The target was a carrier domain-containing protein from Streptomyces.

Target sequence: MEAQEEIERWVLSVCEKIGLRAADVNADFFEAGGNSLAAMKIISQAEETFGEDALPPDDLFSRSTVREIAACILANSGRAPVTSES

Starting antibody Fv, with heavy (HC) and light (LC) chains each numbered sequentially: VH: QVQLVQSGAEVKKPGASVKVSCRASGYTSTRYGISWVRQAPGQGLEWMGWISLYNGNTDYSQKLQGRVTMTTDTSTNTVYMELRTLQSDDTAVYYCARLIILFGDILFPYMSGVWGQGTTVTVSS VL: DVVMTQSPLSLPVTLGQPASISCRSSQSLLHLDGKNYLNWFQQGPGQSPRRLIYKASLRSSGVPDRFSGSGSGTDFTLKISRVEAEDVGVYYCMQDVQLPFTFGGGTKVEIK

Predicted starting complex, target first:
């Protein structure tokens, strides 16, 4: 499983938990019903899971599709993806 | 990596003013804020105020209102803090610290972990 | 203003043993986003403050996992699971839920 796809699923799950209607990775966080409060929630969750500055507010507000958010987290986390042991 | 680099130490007489600079490097956005915090010798930390690099808005602690002015130069990513009418109890190390600002329908500043190295200001006759 | 009260003011510690510091606020630090906006800083002698914990329990980058934060509302704790020599210094809690941001009075940690 690619790290990008793993983080995309994580982003979708957080969107669902905070009450947004994000159907797939092309969904836009703010068009799905996200506001500043929802943004604070996903930023905090990203930092809790992936580390400080995983999802900077500037990046979230400018690149806000699920796919783009996952790419931002991947680029900033420095964490290798969890992969199945072969 | 964002770093904040402050101007050097200052020695001033009572009644003078001091202007301390804080330059951000390693970050290309002006969508953040700078808070100023000071520490008198042997004392704790005191928040002085903040300024937005996005729009220049400021809030100052009530204790320092009227004596402090914060300004920005966005062309150099530099914030200035000026403290006027200095007294001996203004002797302190002055730190700048980055604020995270959430933009959108609500503006909410909160502290990041990025701090400057500190600037010692000594006020003595 | 939100008053931040730390205890103890001085904490002698033994290397390798756990330590904890308490911080109480005069008002709840809980924001509508579900996070408590409480920070812990460490300041070694002659150094700038270094943030250890933010949003009550999140560890800042580069901070060892022996540091942990807990608490909610008005009562917060910083724990060091095994004290090391570099952990000496003064520890401050700070709230950034509302302006003006306010700090606790500090806890001096020293090896006994």
């Amino acid at each position: 499983m690619e790290a990008q796809e793993e983080i995309e699923r994580w982003v979708l799950s957080v969107c669902e938990k905070i009450g947004l209607r994000a159907a797939d990775v092309n969904a836009d966080f703010f068009e799905a019903g996200g506001n500043s409060l929802a943004a604070m929630k996903i930023i905090s969750q990203a930092e809790e899971t992936f580390g400080e500055d995983a999802l900077p507010p500037d990046d979230l507000f400018s690149r806000s599709t699920v796919r783009e958010i996952a790419a931002c987290i991947l680029a900033n986390s420095g964490r290798a993806p969890v992969t199945s042991e072969s | 990596q964002v770093q904040l680099v402050q101007s050097g130490a200052e020695v001033k007489k009572p009644g003078a003013s001091v202007k301390v600079s804080c330059r951000a490097s390693g970050y290309t956005s002006t969508r953040y804020g700078i808070s100023w915090v000071r520490q008198a010798p042997g004392q704790g930390l005191e928040w002085m105020g903040w300024i937005s690099l996005y729009n220049g808005n400021t809030d100052y602690s009530q204790k320092l209102q009227g004596r402090v002015t914060m300004t920005t130069d966005t062309s150099t990513n530099t914030v200035y803090m000026e403290l006027r009418t200095l007294q001996s109890d203004d002797t302190a190390v002055y730190y700048c610290a980055r604020l995270i600002i959430l933009f959108g329908d609500i503006l909410f500043p909160y502290m990041s972990g990025v701090w400057g190295q500190g600037t010692t200001v000594t006020v003595s006759s | 203003d939100v008053v931040m009260t730390q205890s103890p003011l001085s904490l002698p510690v033994t290397l390798g043993q756990p330590a904890s510091i308490s911080c109480r606020s005069s008002q709840s630090l809980l924001h509508l986003d579900g996070k408590n906006y409480l920070n812990w800083f460490q300041q070694g002698p002659g150094q700038s403050p270094r943030r250890l914990i933010y949003k009550a329990s999140l560890r800042s980058s580069g901070v060892p996992d022996r540091f942990s934060g807990s608490g909610s509302g008005t009562d917060f704790t910083l724990k060091i699971s095994r004290v090391e020599a570099e952990d000496v210094g003064v520890y401050y809690c700070m709230q950034d839920v509302q302006l003006p941001f306010t700090f606790g009075g500090g806890t001096k940690v020293e090896i006994k």

All structures and binding outcomes here are computed predictions, untested by experiment.

Under LC L58->I, the predicted affinity moved downward. This CDR-L2 residue lay against target E48 as either isomer, and HC R31 even gained a salt bridge to target D58. The contacts did not explain the loss, though branching nearer the backbone may have fitted the site less well. The starting sequence remained the working design.

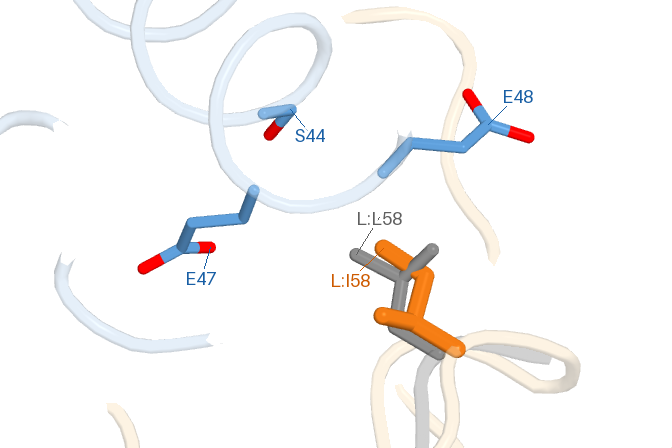
LC L58->I beside target S44, E47 and E48, with the old side chain gray, the new one orange and the target's residues blue. Only one of the repeated predictions is pictured each time, with dashes for its possible hydrogen bonds; the text follows the consensus of the predictions, so the two can differ.

With LC D33->N, the binder was expected to bind far less avidly. The CDR-L1 aspartate had rested against target M40, but the variant could not be placed reliably on the target. Since asparagine is nearly the same size, the missing charge was a plausible cause.

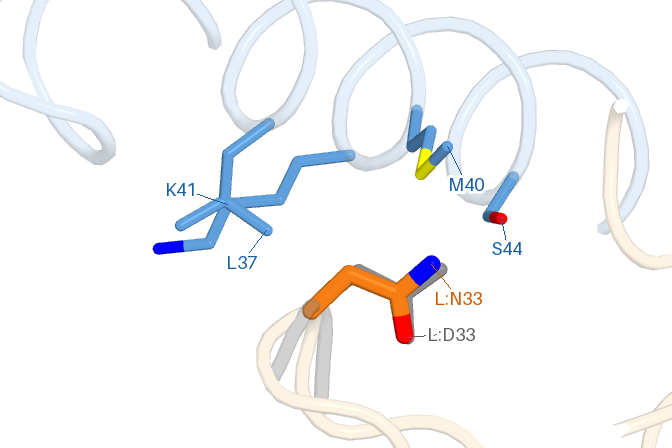
LC D33->N with target L37, M40, K41 and S44.

Predicted binding after LC L58->V deteriorated sharply. Leucine had reached target E48, whereas valine gave no dependable model of the complex. Valine is branched like isoleucine and one carbon smaller, suggesting that both shape and reach mattered here.

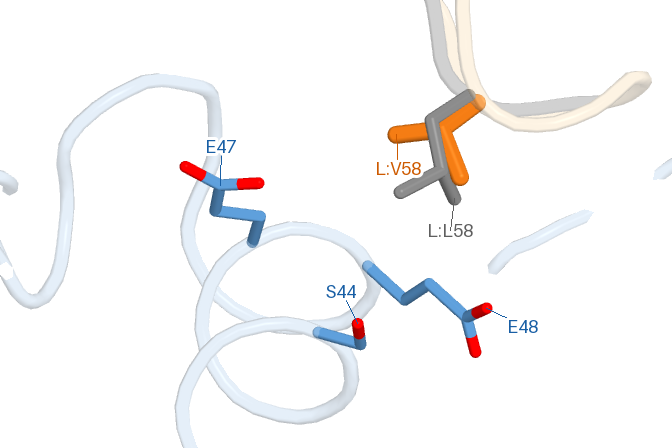
LC L58->V with target S44, E47 and E48.

Under HC L102->W/LC L58->K, the computed affinity fell steeply. The CDR-H3 leucine had packed against target M40 and P57, and the LC leucine against target E48. Tryptophan added considerable bulk and lysine a charge, but with no credible binding arrangement to inspect, neither could be singled out.

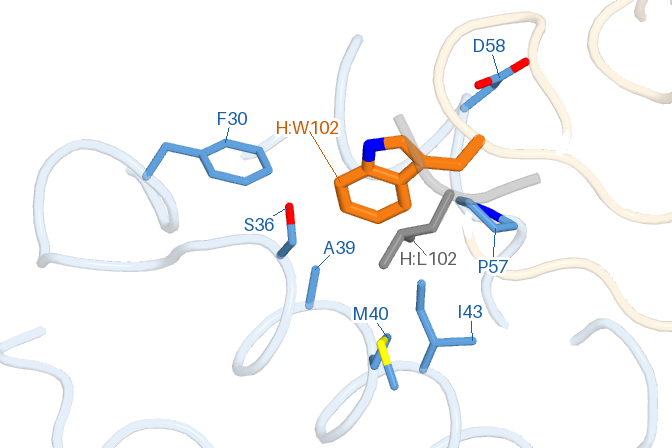
HC L102->W with target A39, M40, I43 and P57 among the surrounding residues.

With LC K35->R, the binder was predicted to bind more avidly, and this variant became the working design. Like lysine, the CDR-L1 arginine packed against target S44 and formed a salt bridge with target E48. Its broad guanidinium group may have met the carboxylate with better geometry. Elsewhere, HC R31 gained contact with target F61.

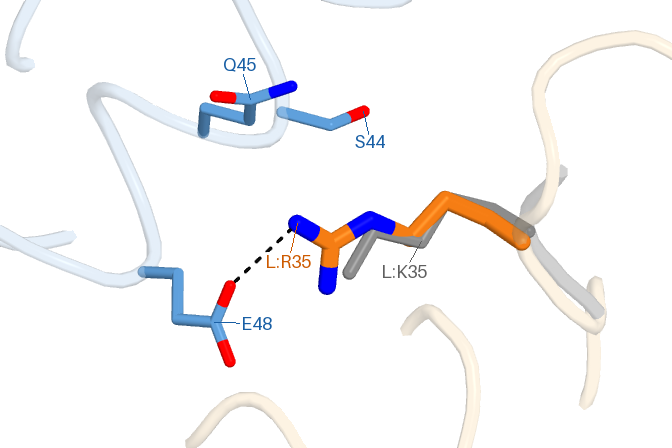
LC K35->R with target S44, Q45 and E48.

Modelled binding after HC I106->Y/HC P109->F improved, and both CDR-H3 substitutions were carried forward. Isoleucine had simply leaned on target S36, whereas tyrosine made a backbone hydrogen bond with it and packed against target L37. HC position 109 had no lasting target contact before or after.

Nearby, HC F108 gained contact with target L37 and HC Y110 with target M40, while LC H31 left target M40 and LC K55 lost its salt bridge to target E47. Better aromatic cover of the hydrophobic patch may have outweighed these losses. Replacing proline could also have reshaped the loop, so the gain belonged to the pair.

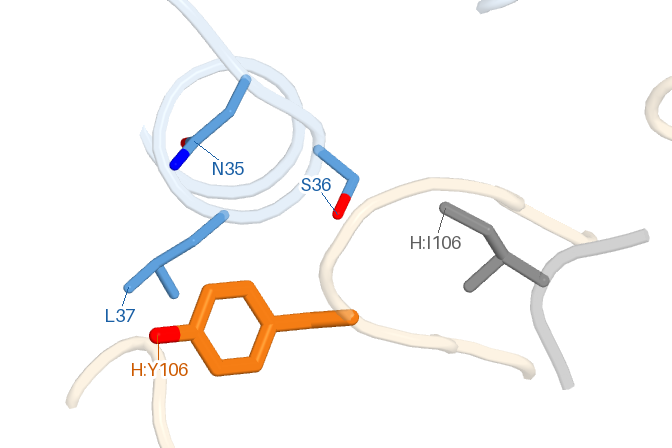
HC I106->Y with target N35, S36 and L37, the old binder laid onto the new pose.

Under HC R31->N/LC S60->N, the predicted affinity declined. In CDR-H1, arginine had packed against target P57, D58 and F61 and formed a salt bridge with D58. Asparagine kept the first two contacts and made a backbone hydrogen bond with D58, but lost the bridge and F61. In CDR-L2, serine had only grazed target E52, while asparagine packed against it and formed a hydrogen bond. The HC losses may have dominated, although the substitutions were not tested separately.

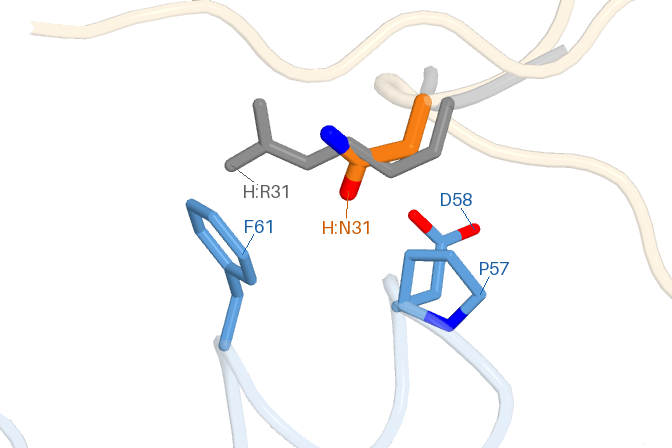
HC R31->N with target P57, D58 and F61.

With LC Y37->L, the binder was expected to bind much more weakly. The CDR-L1 tyrosine had just brushed target M40, and leucine made no persistent target contact. So small a change hardly explained the outcome; the ring may have supported the neighboring loops.

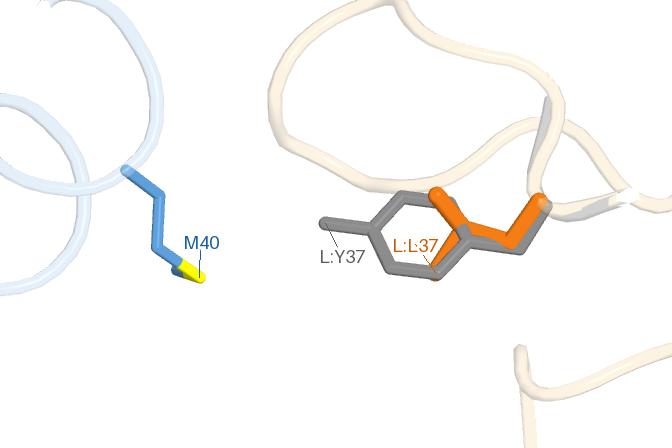
LC Y37->L with target M40.

Computed binding after LC Y54->R deteriorated severely. This framework tyrosine had formed a hydrogen bond with target E47 and packed against both E47 and E52. Arginine might seem a natural partner for two glutamates, yet it yielded no trustworthy complex. The rigid ring and its hydroxyl apparently offered something that positive charge could not replace.

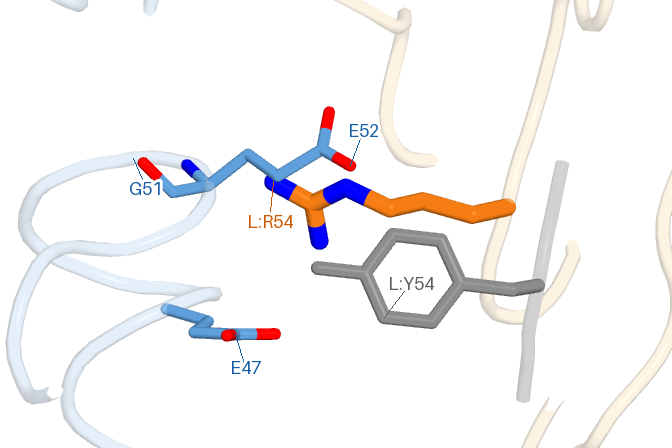
LC Y54->R with target E47, G51 and E52.

Under HC R31->F, the modelled affinity moved upward, and the substitution joined the working design. Phenylalanine kept arginine's packing against target P57, D58 and F61 while giving up the salt bridge to D58. The bridge was therefore dispensable. A ring probably suited the proline and phenylalanine surfaces better, consistent with the shorter asparagine having failed to reach target F61.

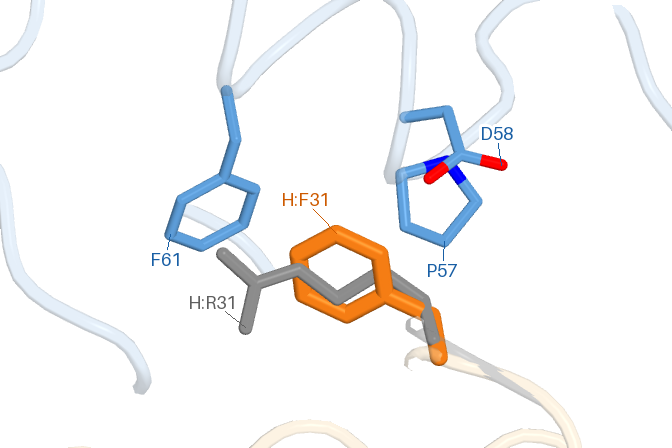
HC R31->F with target P57, D58 and F61.

With LC R35->N, the binder was predicted to hold the target far less tightly. Asparagine formed a hydrogen bond with target S44, but arginine's packing there and its salt bridge to target E48 were gone. This position seemed to need the length and positive charge that lysine and arginine shared.

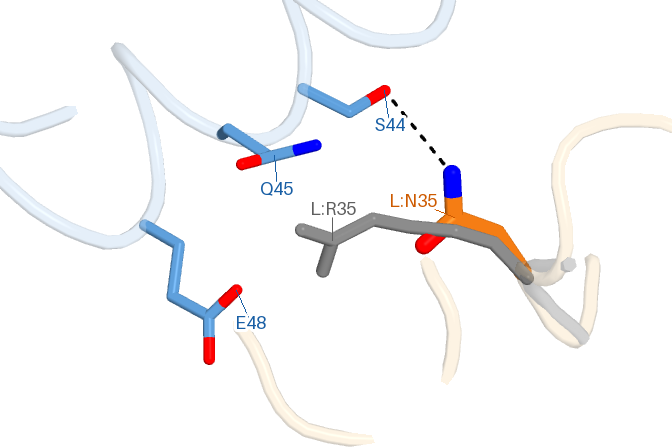
LC R35->N with target S44, Q45 and E48.

Predicted binding after HC L102->F weakened. Leucine had sat against target A39, M40 and P57. Phenylalanine kept M40 and P57 and exchanged A39 for I43 and F61, while LC Y37 gained packing against target M40. The wider reach brought no benefit, perhaps because the ring fitted the hydrophobic site less comfortably.

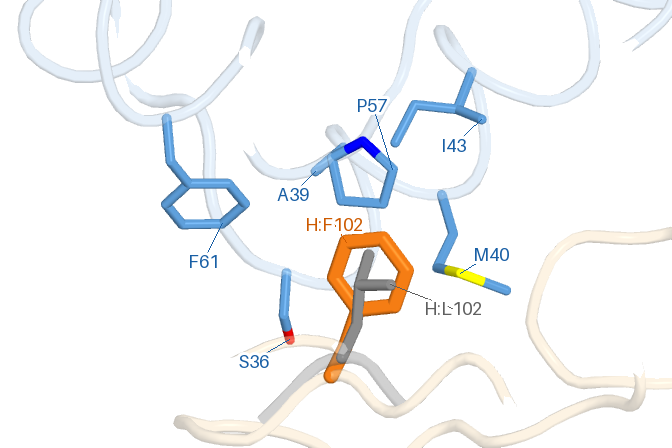
HC L102->F with target S36, A39, M40, I43, P57 and F61.

Under LC D33->L/LC R35->T, the computed affinity dropped sharply. Aspartate had touched target M40, and arginine had engaged target S44 and E48, but the variant had no well-defined placement. It removed two CDR-L1 charges whose separate replacement had already been costly, so either substitution could have been responsible.

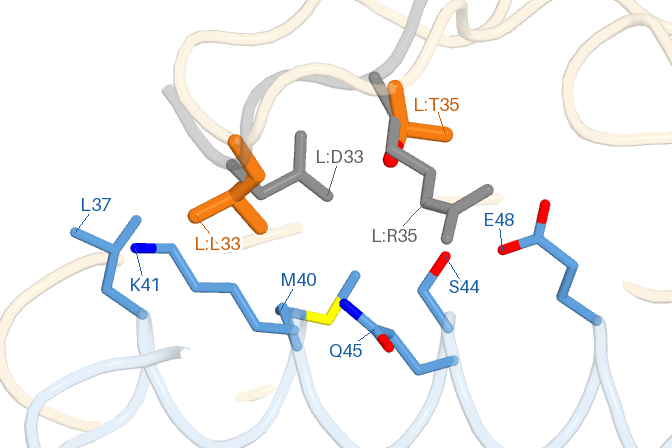
LC D33->L/LC R35->T with target L37, M40, K41, S44, Q45 and E48.

With LC R35->P/LC L58->K, the binder was expected to bind far less avidly. Both original residues had contacted target E48, and no convincing complex emerged without them. Proline could not form arginine's salt bridge and may have distorted CDR-L1. Any attraction between the new lysine and target E48 was insufficient to rescue the pair.

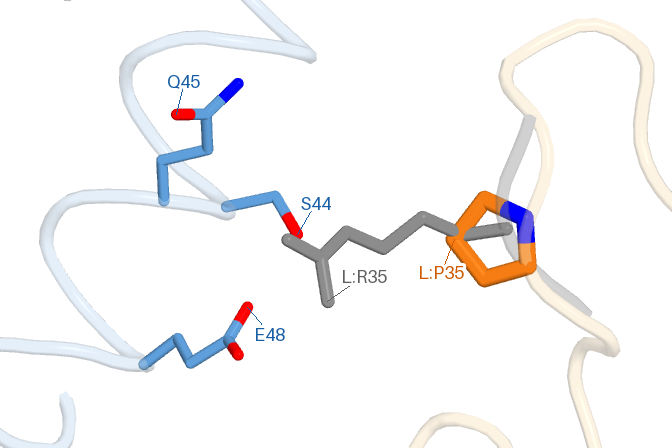
LC R35->P with target S44, Q45 and E48.

Modelled binding after LC D33->V deteriorated greatly. Valine kept the contact with target M40 and added target L37. LC L32 also gained contact with target L37, HC F108 with target S36, and HC D105 formed a hydrogen bond with target N35, but HC L102 lost target P57. These shifts did not clearly account for the decline. Every replacement of LC D33 had removed its carboxylate, which might have stabilized the loop or complemented nearby target K41, although no salt bridge to it was seen.

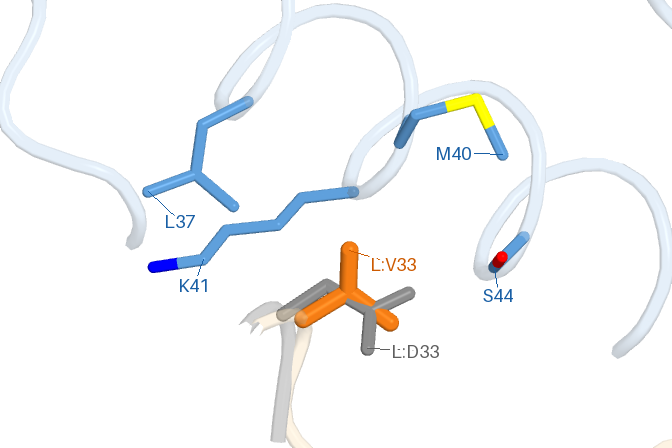
LC D33->V with target L37, M40, K41 and S44.

Under HC F108->Y, the predicted affinity moved downward. Tyrosine retained the packing against target L37 and M40 and added target S36. HC F103 gained a backbone hydrogen bond with target S36, and LC Y37 packed against target M40. However, HC Y106 lost both its hydrogen bond to target S36 and its contact with L37. Accommodating the hydroxyl may have displaced this neighbor.

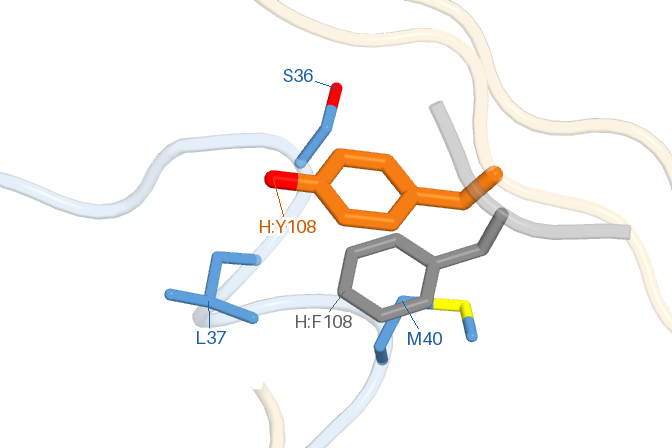
HC F108->Y with target S36, L37 and M40.

The best design overall carried HC R31->F/HC I106->Y/HC P109->F/LC K35->R. It had a confidently modelled interface and was predicted to bind far better than the starting antibody.

Final sequence: VH: QVQLVQSGAEVKKPGASVKVSCRASGYTSTFYGISWVRQAPGQGLEWMGWISLYNGNTDYSQKLQGRVTMTTDTSTNTVYMELRTLQSDDTAVYYCARLIILFGDYLFFYMSGVWGQGTTVTVSS VL: DVVMTQSPLSLPVTLGQPASISCRSSQSLLHLDGRNYLNWFQQGPGQSPRRLIYKASLRSSGVPDRFSGSGSGTDFTLKISRVEAEDVGVYYCMQDVQLPFTFGGGTKVEIK

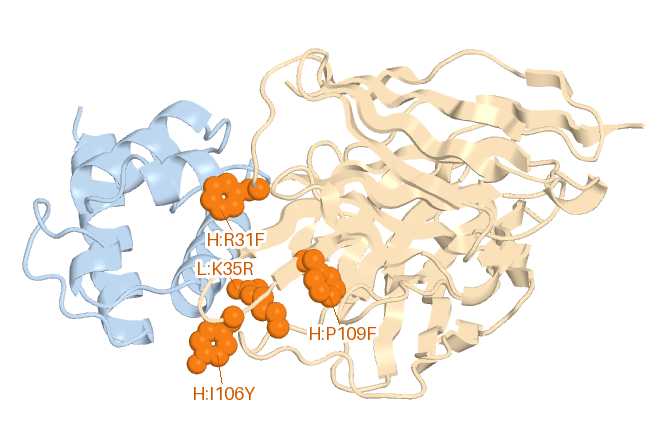
The whole final complex, with the target pale blue, the binder pale orange and side chains that differ from the start as orange spheres.

The predictions favored hydrophobic cover over target L37, A39, M40, P57 and F61. Phenylalanine suited HC 31, leucine was preferred to a ring at HC 102, and phenylalanine to tyrosine at HC 108. HC Y106, introduced together with HC F109, and HC Y110 completed this cover.

Along the target's acidic stretch, they favored a long cation at LC 35, preferably arginine, facing E48, with leucine at LC 58 and tyrosine at LC 54 against target E47 and E52. The final model also held salt bridges from LC R51 to target E52 and HC R98 to target D53, and hydrogen bonds from HC S29 to target D58, LC K55 to target S44 and LC S61 to target E52, though none of these binder positions was varied.

The predictions argued against neutralizing LC D33 or LC R35, removing the ring of LC Y37, or placing beta-branched residues at LC 58. Extra contacts and seemingly complementary charges were unreliable guides when they came at the expense of a side chain that already fitted.